# Tuning a nanobody against a DUF1844 domain-containing protein

The target, a DUF1844 domain-containing protein from unclassified Candidatus Omnitrophota: MNLVTSLGMQAMMHLGEIPHPETNQPEEDLQAAREMIELLMALQEKTRGGLSLQEDKTLSGLVSELQIKFSQKA

The starting nanobody, numbered sequentially along the chain: DVQLVESGGGLVQPGGSLRLSCAASGRTFSKYGMGWFRQAPGKAREFVVAISGSGRTNDAVSLEGRFTISRDNAKNTVYLQINSLRPEDTAVYYCASSLGNFLYLAIDEAVYDYWGQGTLVTVSS

Predicted complex (target, then binder):
Amino acid sequence: MNLVTSLGMQAMMHLGEIPHPETNQPEEDLQAAREMIELLMALQEKTRGGLSLQEDKTLSGLVSELQIKFSQKA
Amino acid sequence: DVQLVESGGGLVQPGGSLRLSCAASGRTFSKYGMGWFRQAPGKAREFVVAISGSGRTNDAVSLEGRFTISRDNAKNTVYLQINSLRPEDTAVYYCASSLGNFLYLAIDEAVYDYWGQGTLVTVSS
């Protein structure tokens, strides 16, 4: 599992969109979710122009999706 | 648990079309993301296309839009429409479901919780 998947899954977990692995329950931690999203955005900026078409689509789409979900919870 | 059963595979001619079906057991189907993957002989399994619970789709860039996913929640079934078939599309096609309802992460096998046993598509002249 690569870095993008790890950060994306952590953000989704902290948004309550997937169960927490230890409790098997959705648990919201919006500050942690924000931190994961900000890390993905920093990664996106640092890799700008260096990604394949598939990689860019995945990262850009993931960031957008997470920002929308975050705004719906905040 | 969710059980997934693929069907619709078979032998087709290049340039043809085929529709695969994936029947899901259980009433939770409409909430979850669904994806199609494929594995050609001797190759790693690769992402084809995914659909979110809300109906948004994500397809692999390399497949040039030839693969379309749709869902029928009344039948608990997801479909894969394959157009302009090429010999390199020969593979076992797998249906998978994700409780996390991922769309863009759907490219990664690690996000899927349940997998079907696969249906073989053979494209030959």

All structures and binding outcomes here were predicted computationally, and none was measured.

## CDR3 side chains and the CDR2 contact

Step 1 made two substitutions in the binder's CDR3, Tyr104→Asp and Ile107→Tyr. Tyr104 had rested on target Gly61 and Leu62, and Ile107 on target Gln54. Against the starting design, predicted binding was far worse. No reliable pose emerged, so new contacts could not be read. A helical glycine leaves room for a ring to lie close, and a short, charged aspartate probably covered that spot poorly, though the bulk added at 107 may also have hurt.

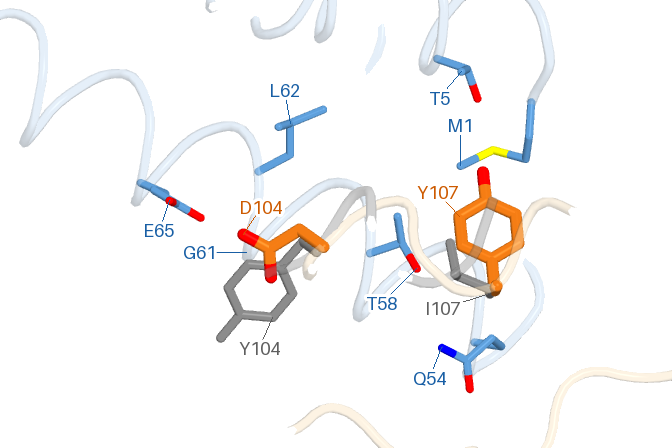
Tyr104→Asp and Ile107→Tyr near target Gln54, Gly61 and Leu62, with old side chains gray, new ones orange and target residues blue. Throughout, dashed lines are the polar contacts of just the one model drawn; a bond that most other predictions lack is treated as absent in the text.

Step 2 tried Phe102→Leu, replacing a ring that sat against target Met12 and Ile18. The substitution was predicted to destabilize the complex, and the binder's placement became uncertain. Leucine is still hydrophobic, so this patch seemed to need more than grease, perhaps the reach and flat face of the ring.

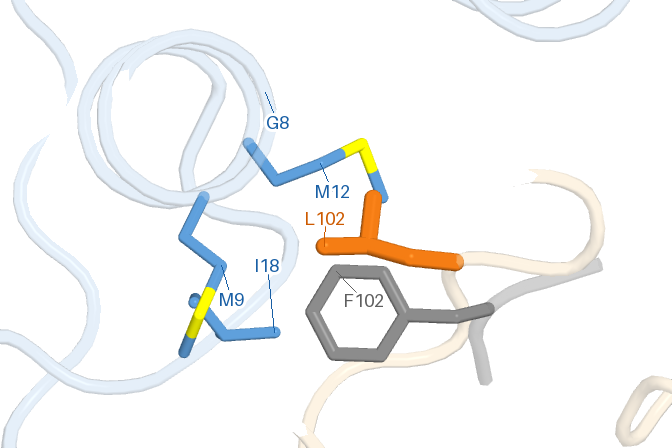
Phe102→Leu beside target Met9, Met12 and Ile18.

Step 3 changed CDR2 with Asn58→Glu and Asp59→Thr. Both old residues had hydrogen-bonded to target Lys57, Asp59 through a backbone bond accompanied by a salt bridge. As a result of the pair, much of the predicted affinity was lost. There was no dependable pose to inspect. Moving the negative charge along by one residue may have spoiled the geometry around the lysine, but neither substitution could be blamed individually.

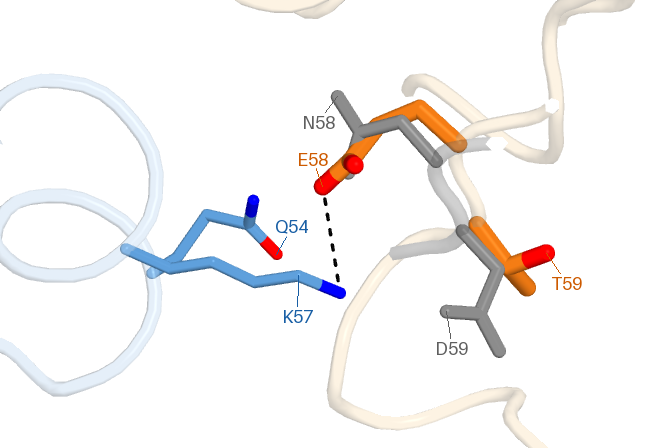
Asn58→Glu and Asp59→Thr near target Gln54 and Lys57.

Step 4 combined Gly100→Arg with Ile107→Leu. The glycine had only grazed target Glu17, while the isoleucine lay against target Gln54. The sequence containing both was predicted to bind more loosely, and it had no well-defined pose. Arginine near a glutamate looks attractive on paper, but replacing glycine also restricts the backbone. That, or the different branching at 107, could have disturbed the loop.

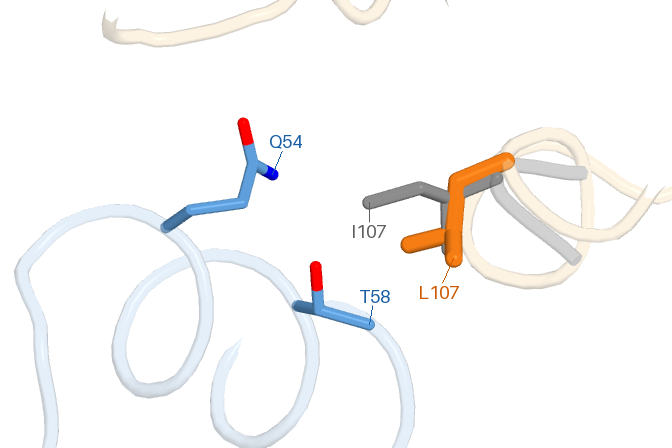
Ile107→Leu beside target Gln54 and Thr58.

Step 5 was Leu103→Lys, at a residue in faint contact with target Glu65. Compared with the starting design, it came out far worse in the prediction. With the pose unresolved, there was no evidence of a new salt bridge. The old contact was too slight to explain such a loss; possibly the leucine helped support CDR3 itself.

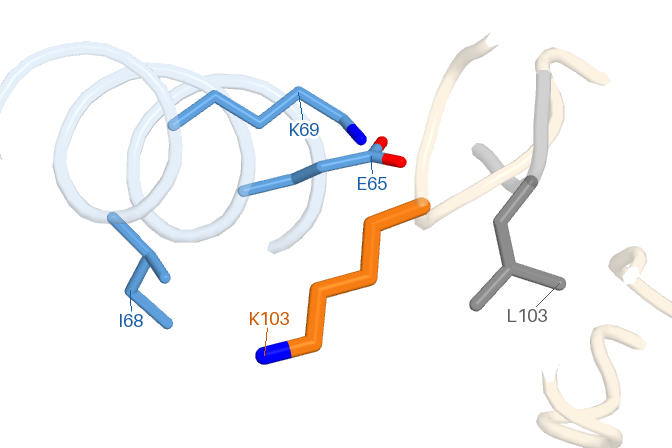
Leu103→Lys laid onto the earlier design's pose, near target Glu65, Ile68 and Lys69.

Step 6 made Asp108→Asn, where the aspartate had both touched and hydrogen-bonded to target Thr5. This left the modelled stability of the complex about the same. Asparagine kept both interactions, which suggested that a neutral threonine needed a polar partner of this size but no charge. The substitution was not adopted.

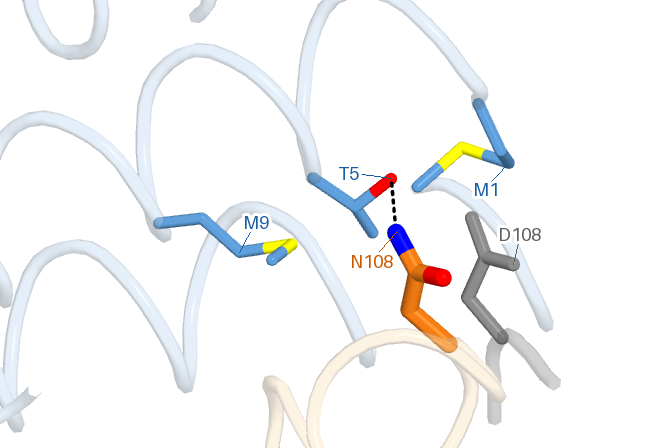
Asp108→Asn beside target Met1, Thr5 and Met9.

Step 7 tried Phe102→Lys, again removing the ring from target Met12 and Ile18. Predicted affinity fell sharply, and the binder could not be placed reliably. The loss exceeded that with leucine, as would be expected if putting a charge against nonpolar side chains added to the cost of losing the ring.

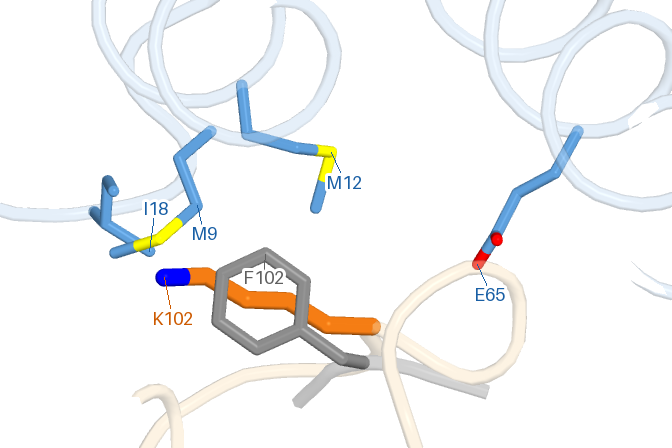
Phe102→Lys laid onto the earlier design's pose, near target Met9, Met12 and Ile18.

Step 8 paired Asn58→Ser with Phe102→Ile, altering a hydrogen-bond partner of target Lys57 and the cover over target Met12 and Ile18. This sequence was expected to bind less tightly, and its pose was unclear. Serine may have been too short, or isoleucine a poor stand-in for a flat ring. The starting design remained the current lead.

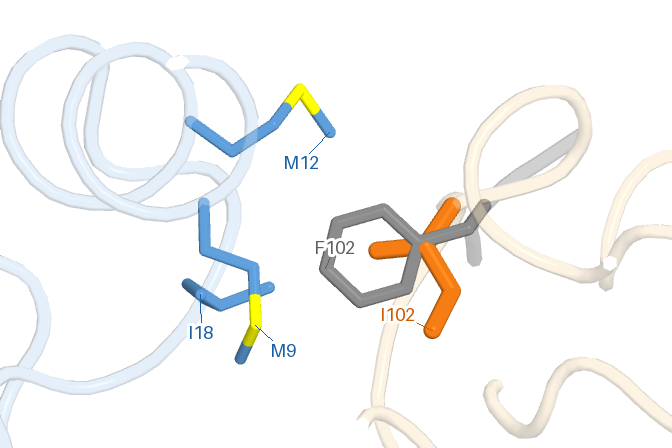
Phe102→Ile beside target Met9, Met12 and Ile18.

## The CDR3 flanks, CDR2 and the methionine patch

Step 9 introduced Leu99→Met and Ile107→Val. Leu99 had just brushed target Glu17, and Ile107 had leaned on target Gln54. Against the current lead, the pair gave better predicted binding. Met99 had no consistent partner on the target, and Val107 made only light contact with target Gln54 and Thr58, so the contacts did not explain the gain. Both substitutions were carried forward.

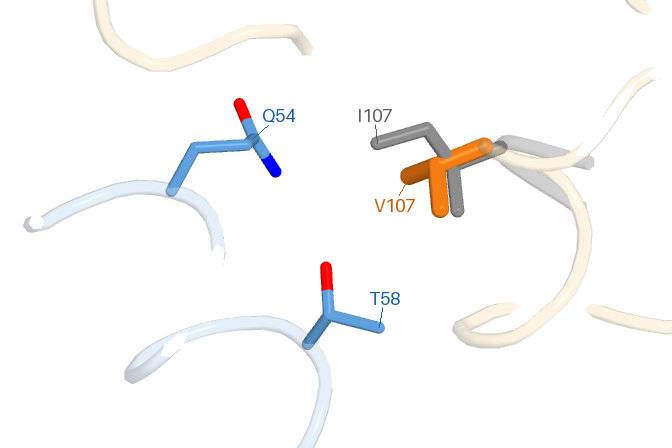
Ile107→Val beside target Gln54 and Thr58.

Step 10 tried Asp59→Leu with Phe102→Met. In the current lead, Asp59 held target Lys57 by a backbone hydrogen bond and a salt bridge, while Phe102 covered target Met9, Met12 and Ile18. The computed outcome was a strongly destabilized complex. Leu59 kept only the backbone bond, and Met102 reached target Met12 and Ile18 but no longer Met9. Trading a rigid ring for a flexible chain plausibly hurt, in line with the other changes at 102, though leucine at 59 could have contributed.

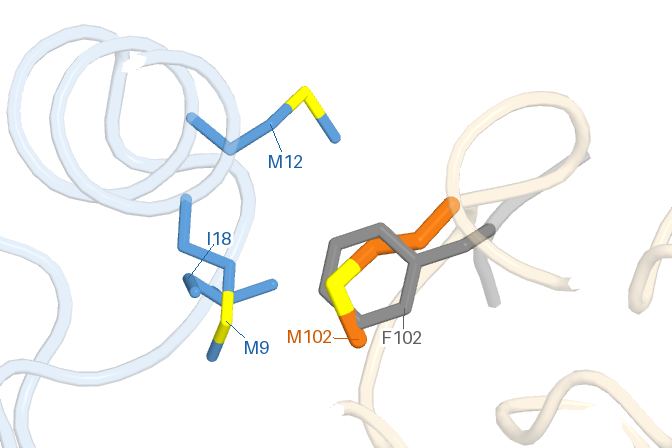
Phe102→Met beside target Met9, Met12 and Ile18.

Step 11 made Ser54→Asp in CDR2, at a binder residue with no persistent target contact. As a result, predicted affinity was gained, and this became the current lead. Asp54 had no steady partner either, but binder Met99 now lay against target Met9, and binder Leu103 and Tyr104 formed backbone hydrogen bonds to target Glu65. The effect was presumably indirect, perhaps a shift in how CDR3 was seated.

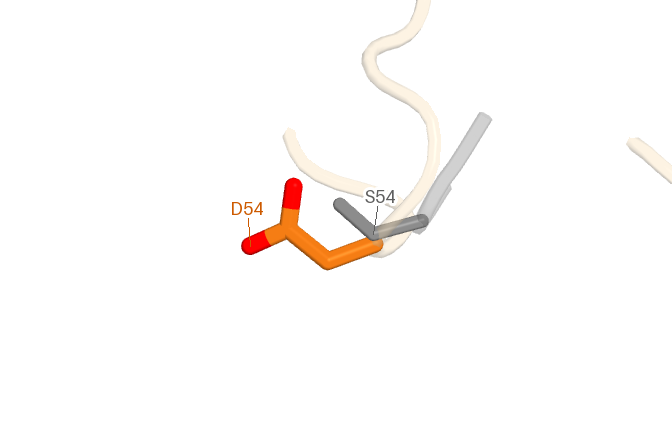
Ser54→Asp, with no target residue close enough to be drawn.

Step 12 combined Asp59→Gly and Met99→Lys. The aspartate still had its salt bridge and backbone bond to target Lys57, and the methionine rested on target Met9. The sequence containing both was predicted to bind more tightly and became the current lead. Gly59 kept the backbone bond, Lys99 lay against target Ile18, and binder Tyr104 gained packing against target Glu65. The salt bridge was evidently dispensable here. Lysine's long hydrocarbon stem may have suited Ile18, but the gain could not be assigned to either substitution alone.

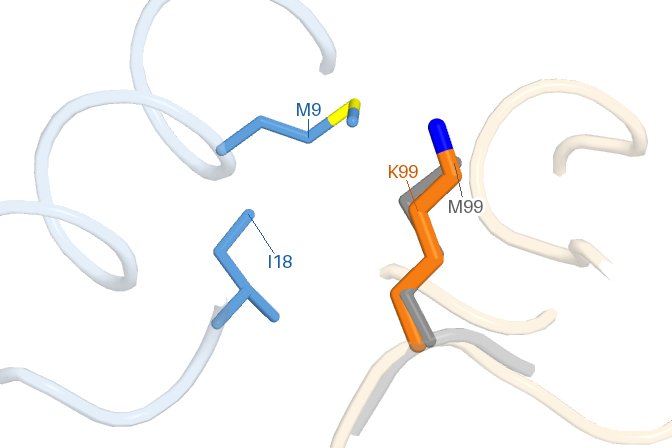
Met99→Lys beside target Met9 and Ile18.

## CDR3 along the target helices

Step 13 tried Phe102→Val and Leu105→Arg. Phe102 sat on target Met12 and Ile18, while Leu105 nestled among target Thr5, Gly8, Met9, Met12 and Leu62. Relative to the current lead, the prediction was far worse, with no trustworthy pose. Arginine probably brought a long, charged group into a largely nonpolar hollow, while valine would have covered less of the neighbouring patch.

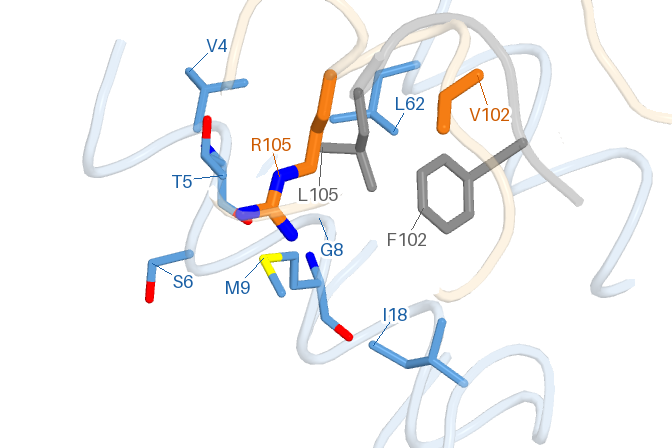
Phe102→Val and Leu105→Arg laid onto the earlier design's pose, near target Thr5, Gly8, Met9, Ile18 and Leu62.

Step 14 was Asn101→Glu, at a residue with a backbone hydrogen bond to target Lys69. The substitution greatly destabilized the modelled complex and left the pose undetermined. A backbone bond does not by itself explain a side-chain preference. Asparagine often supports tight turns, so loop shape may have mattered more than any attraction between glutamate and the lysine.

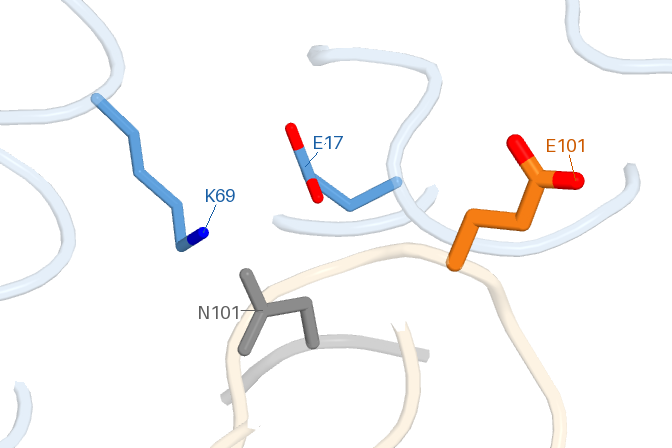
Asn101→Glu laid onto the earlier design's pose, near target Glu17 and Lys69.

Step 15 restored a starting residue with Val107→Ile, where valine had only skimmed target Gln54 and Thr58. Predicted affinity was essentially neither gained nor lost, and valine stayed. Isoleucine again packed against Gln54, apparently to little benefit. This hinted that the gain in step 9 owed something to position 99, although the surrounding sequence had changed since then.

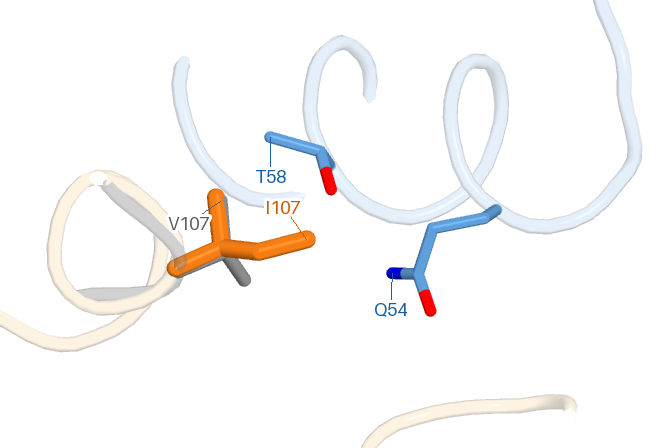
Val107→Ile beside target Gln54 and Thr58.

Step 16 paired Leu103→Asn with Val107→Leu. Leu103 had a backbone hydrogen bond to target Glu65, and Val107 its light contacts with target Gln54 and Thr58. This sequence was predicted to bind far more loosely, and no clear pose was found. As in step 5, a polar residue at 103 may have deprived the loop of hydrophobic support. Leucine at 107 was never tested alone, so its share remained unknown.

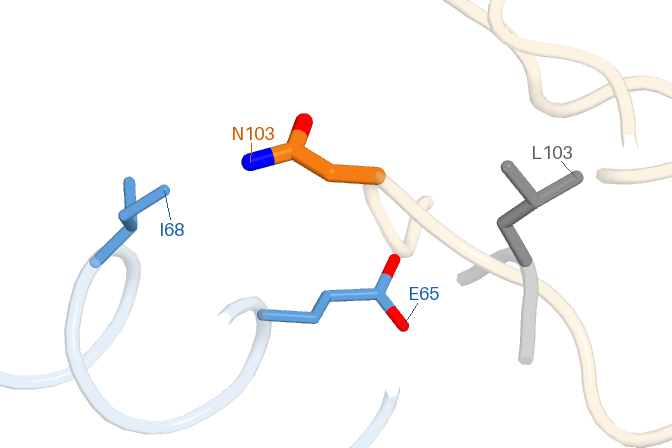
Leu103→Asn laid onto the earlier design's pose, near target Glu65 and Ile68.

Step 17 made Tyr104→Pro and Val107→Pro. The tyrosine lay across target Gly61, Leu62 and Glu65, with a backbone bond to the last, and the valine sat at the edge of target Gln54 and Thr58. Set against the current lead, computed binding was far worse. The pose was too uncertain to interpret. Proline lacks a backbone NH and constrains the chain, so the pair could have cost a hydrogen bond and the loop's shape as well as the ring.

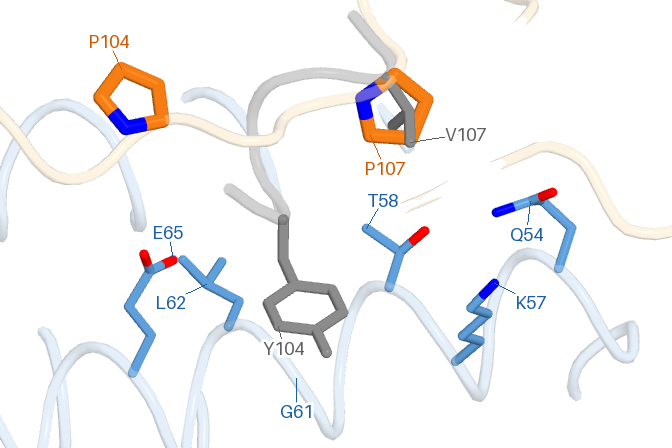
Tyr104→Pro and Val107→Pro laid onto the earlier design's pose, near target Gln54, Thr58, Gly61, Leu62 and Glu65.

Step 18 tried Leu103→Phe and Leu105→Phe. Leu103 had its backbone bond to target Glu65, and Leu105 filled the hollow around target Gly8, Met9 and Leu62. The predicted outcome was a much less stable complex, without a settled pose. Both positions stayed hydrophobic, which pointed to size or shape. The closely surrounded site at 105 may have had no room for a ring, though 103 could also have been responsible.

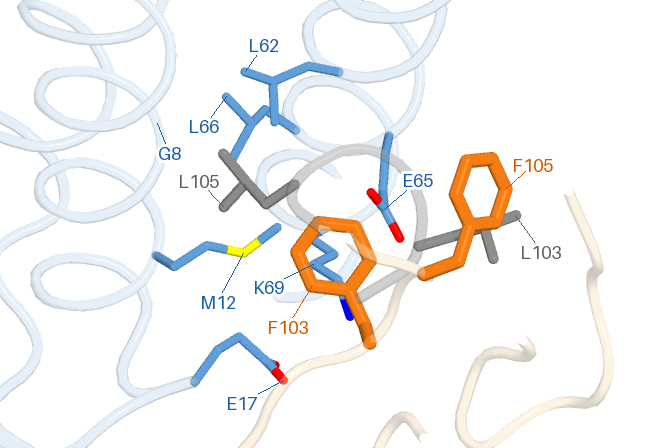
Leu103→Phe and Leu105→Phe laid onto the earlier design's pose, near target Gly8, Met12, Leu62 and Glu65.

Step 19 combined Phe102→Tyr and Leu105→Tyr, changing the ring on target Met12 and Ile18 and the leucine in the adjoining hollow. A large amount of predicted affinity was lost as a result, and new contacts could not be assigned. Crowding at 105 would fit step 18, and burying a hydroxyl without a partner could have been costly at either position.

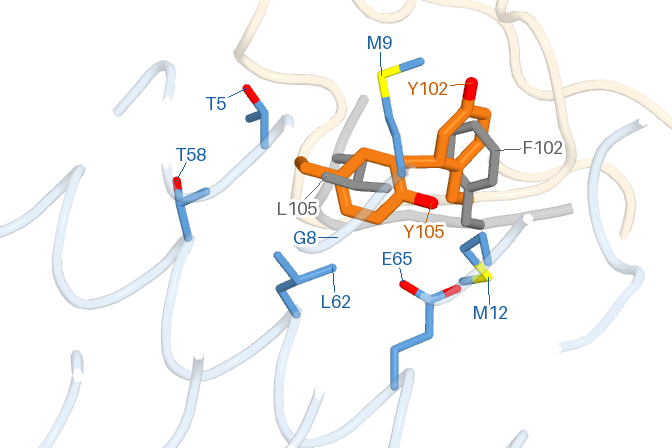
Phe102→Tyr and Leu105→Tyr near target Thr5, Gly8, Met9, Met12 and Leu62.

## The interface as a whole

The best design overall was the one from step 12: DVQLVESGGGLVQPGGSLRLSCAASGRTFSKYGMGWFRQAPGKAREFVVAISGDGRTNGAVSLEGRFTISRDNAKNTVYLQINSLRPEDTAVYYCASSKGNFLYLAVDEAVYDYWGQGTLVTVSS

It differed from the start by Ser54→Asp, Asp59→Gly, Leu99→Lys (by way of methionine) and Ile107→Val, and its predicted binding was far better. Its interface was modelled with confidence and also included a salt bridge from binder Arg56 to target Glu65.

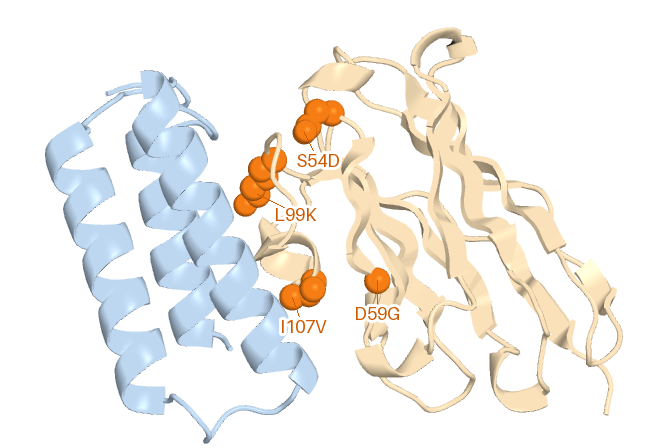
The final complex, with the target pale blue, the binder pale orange and side chains that differ from the start as orange spheres.

The predictions favored a closely fitted hydrophobic centre in CDR3: phenylalanine at 102 on target Met12 and Ile18, tyrosine at 104 over target Gly61 and Leu62, and leucine at 105 among target Thr5, Gly8, Met9, Met12 and Leu62. The evidence was most direct for 102, since 104 and 105 were only changed alongside other positions. Binder Val61 on target Leu53 and Gln54, and binder Val111 on target Met9, extended the packing but were never varied.

Around that centre, the favored design used backbone hydrogen bonds, from binder 59 to target Lys57, 101 to target Lys69, and 103 and 104 to target Glu65. Side chains still mattered there, with asparagine preferred at 101 and leucine at 103. Binder Asn58 kept its hydrogen bond to target Lys57, position 108 accepted aspartate or asparagine against target Thr5, and 107 accepted valine or isoleucine.

The predictions disfavored designs that replaced the ring at 102, put charges into 101 through 105, enlarged 105 or placed prolines at 104 and 107. A nearby opposite charge on the target was a poor guide to success. The predicted gains came from leaving the central side chains alone and adjusting the binder's periphery.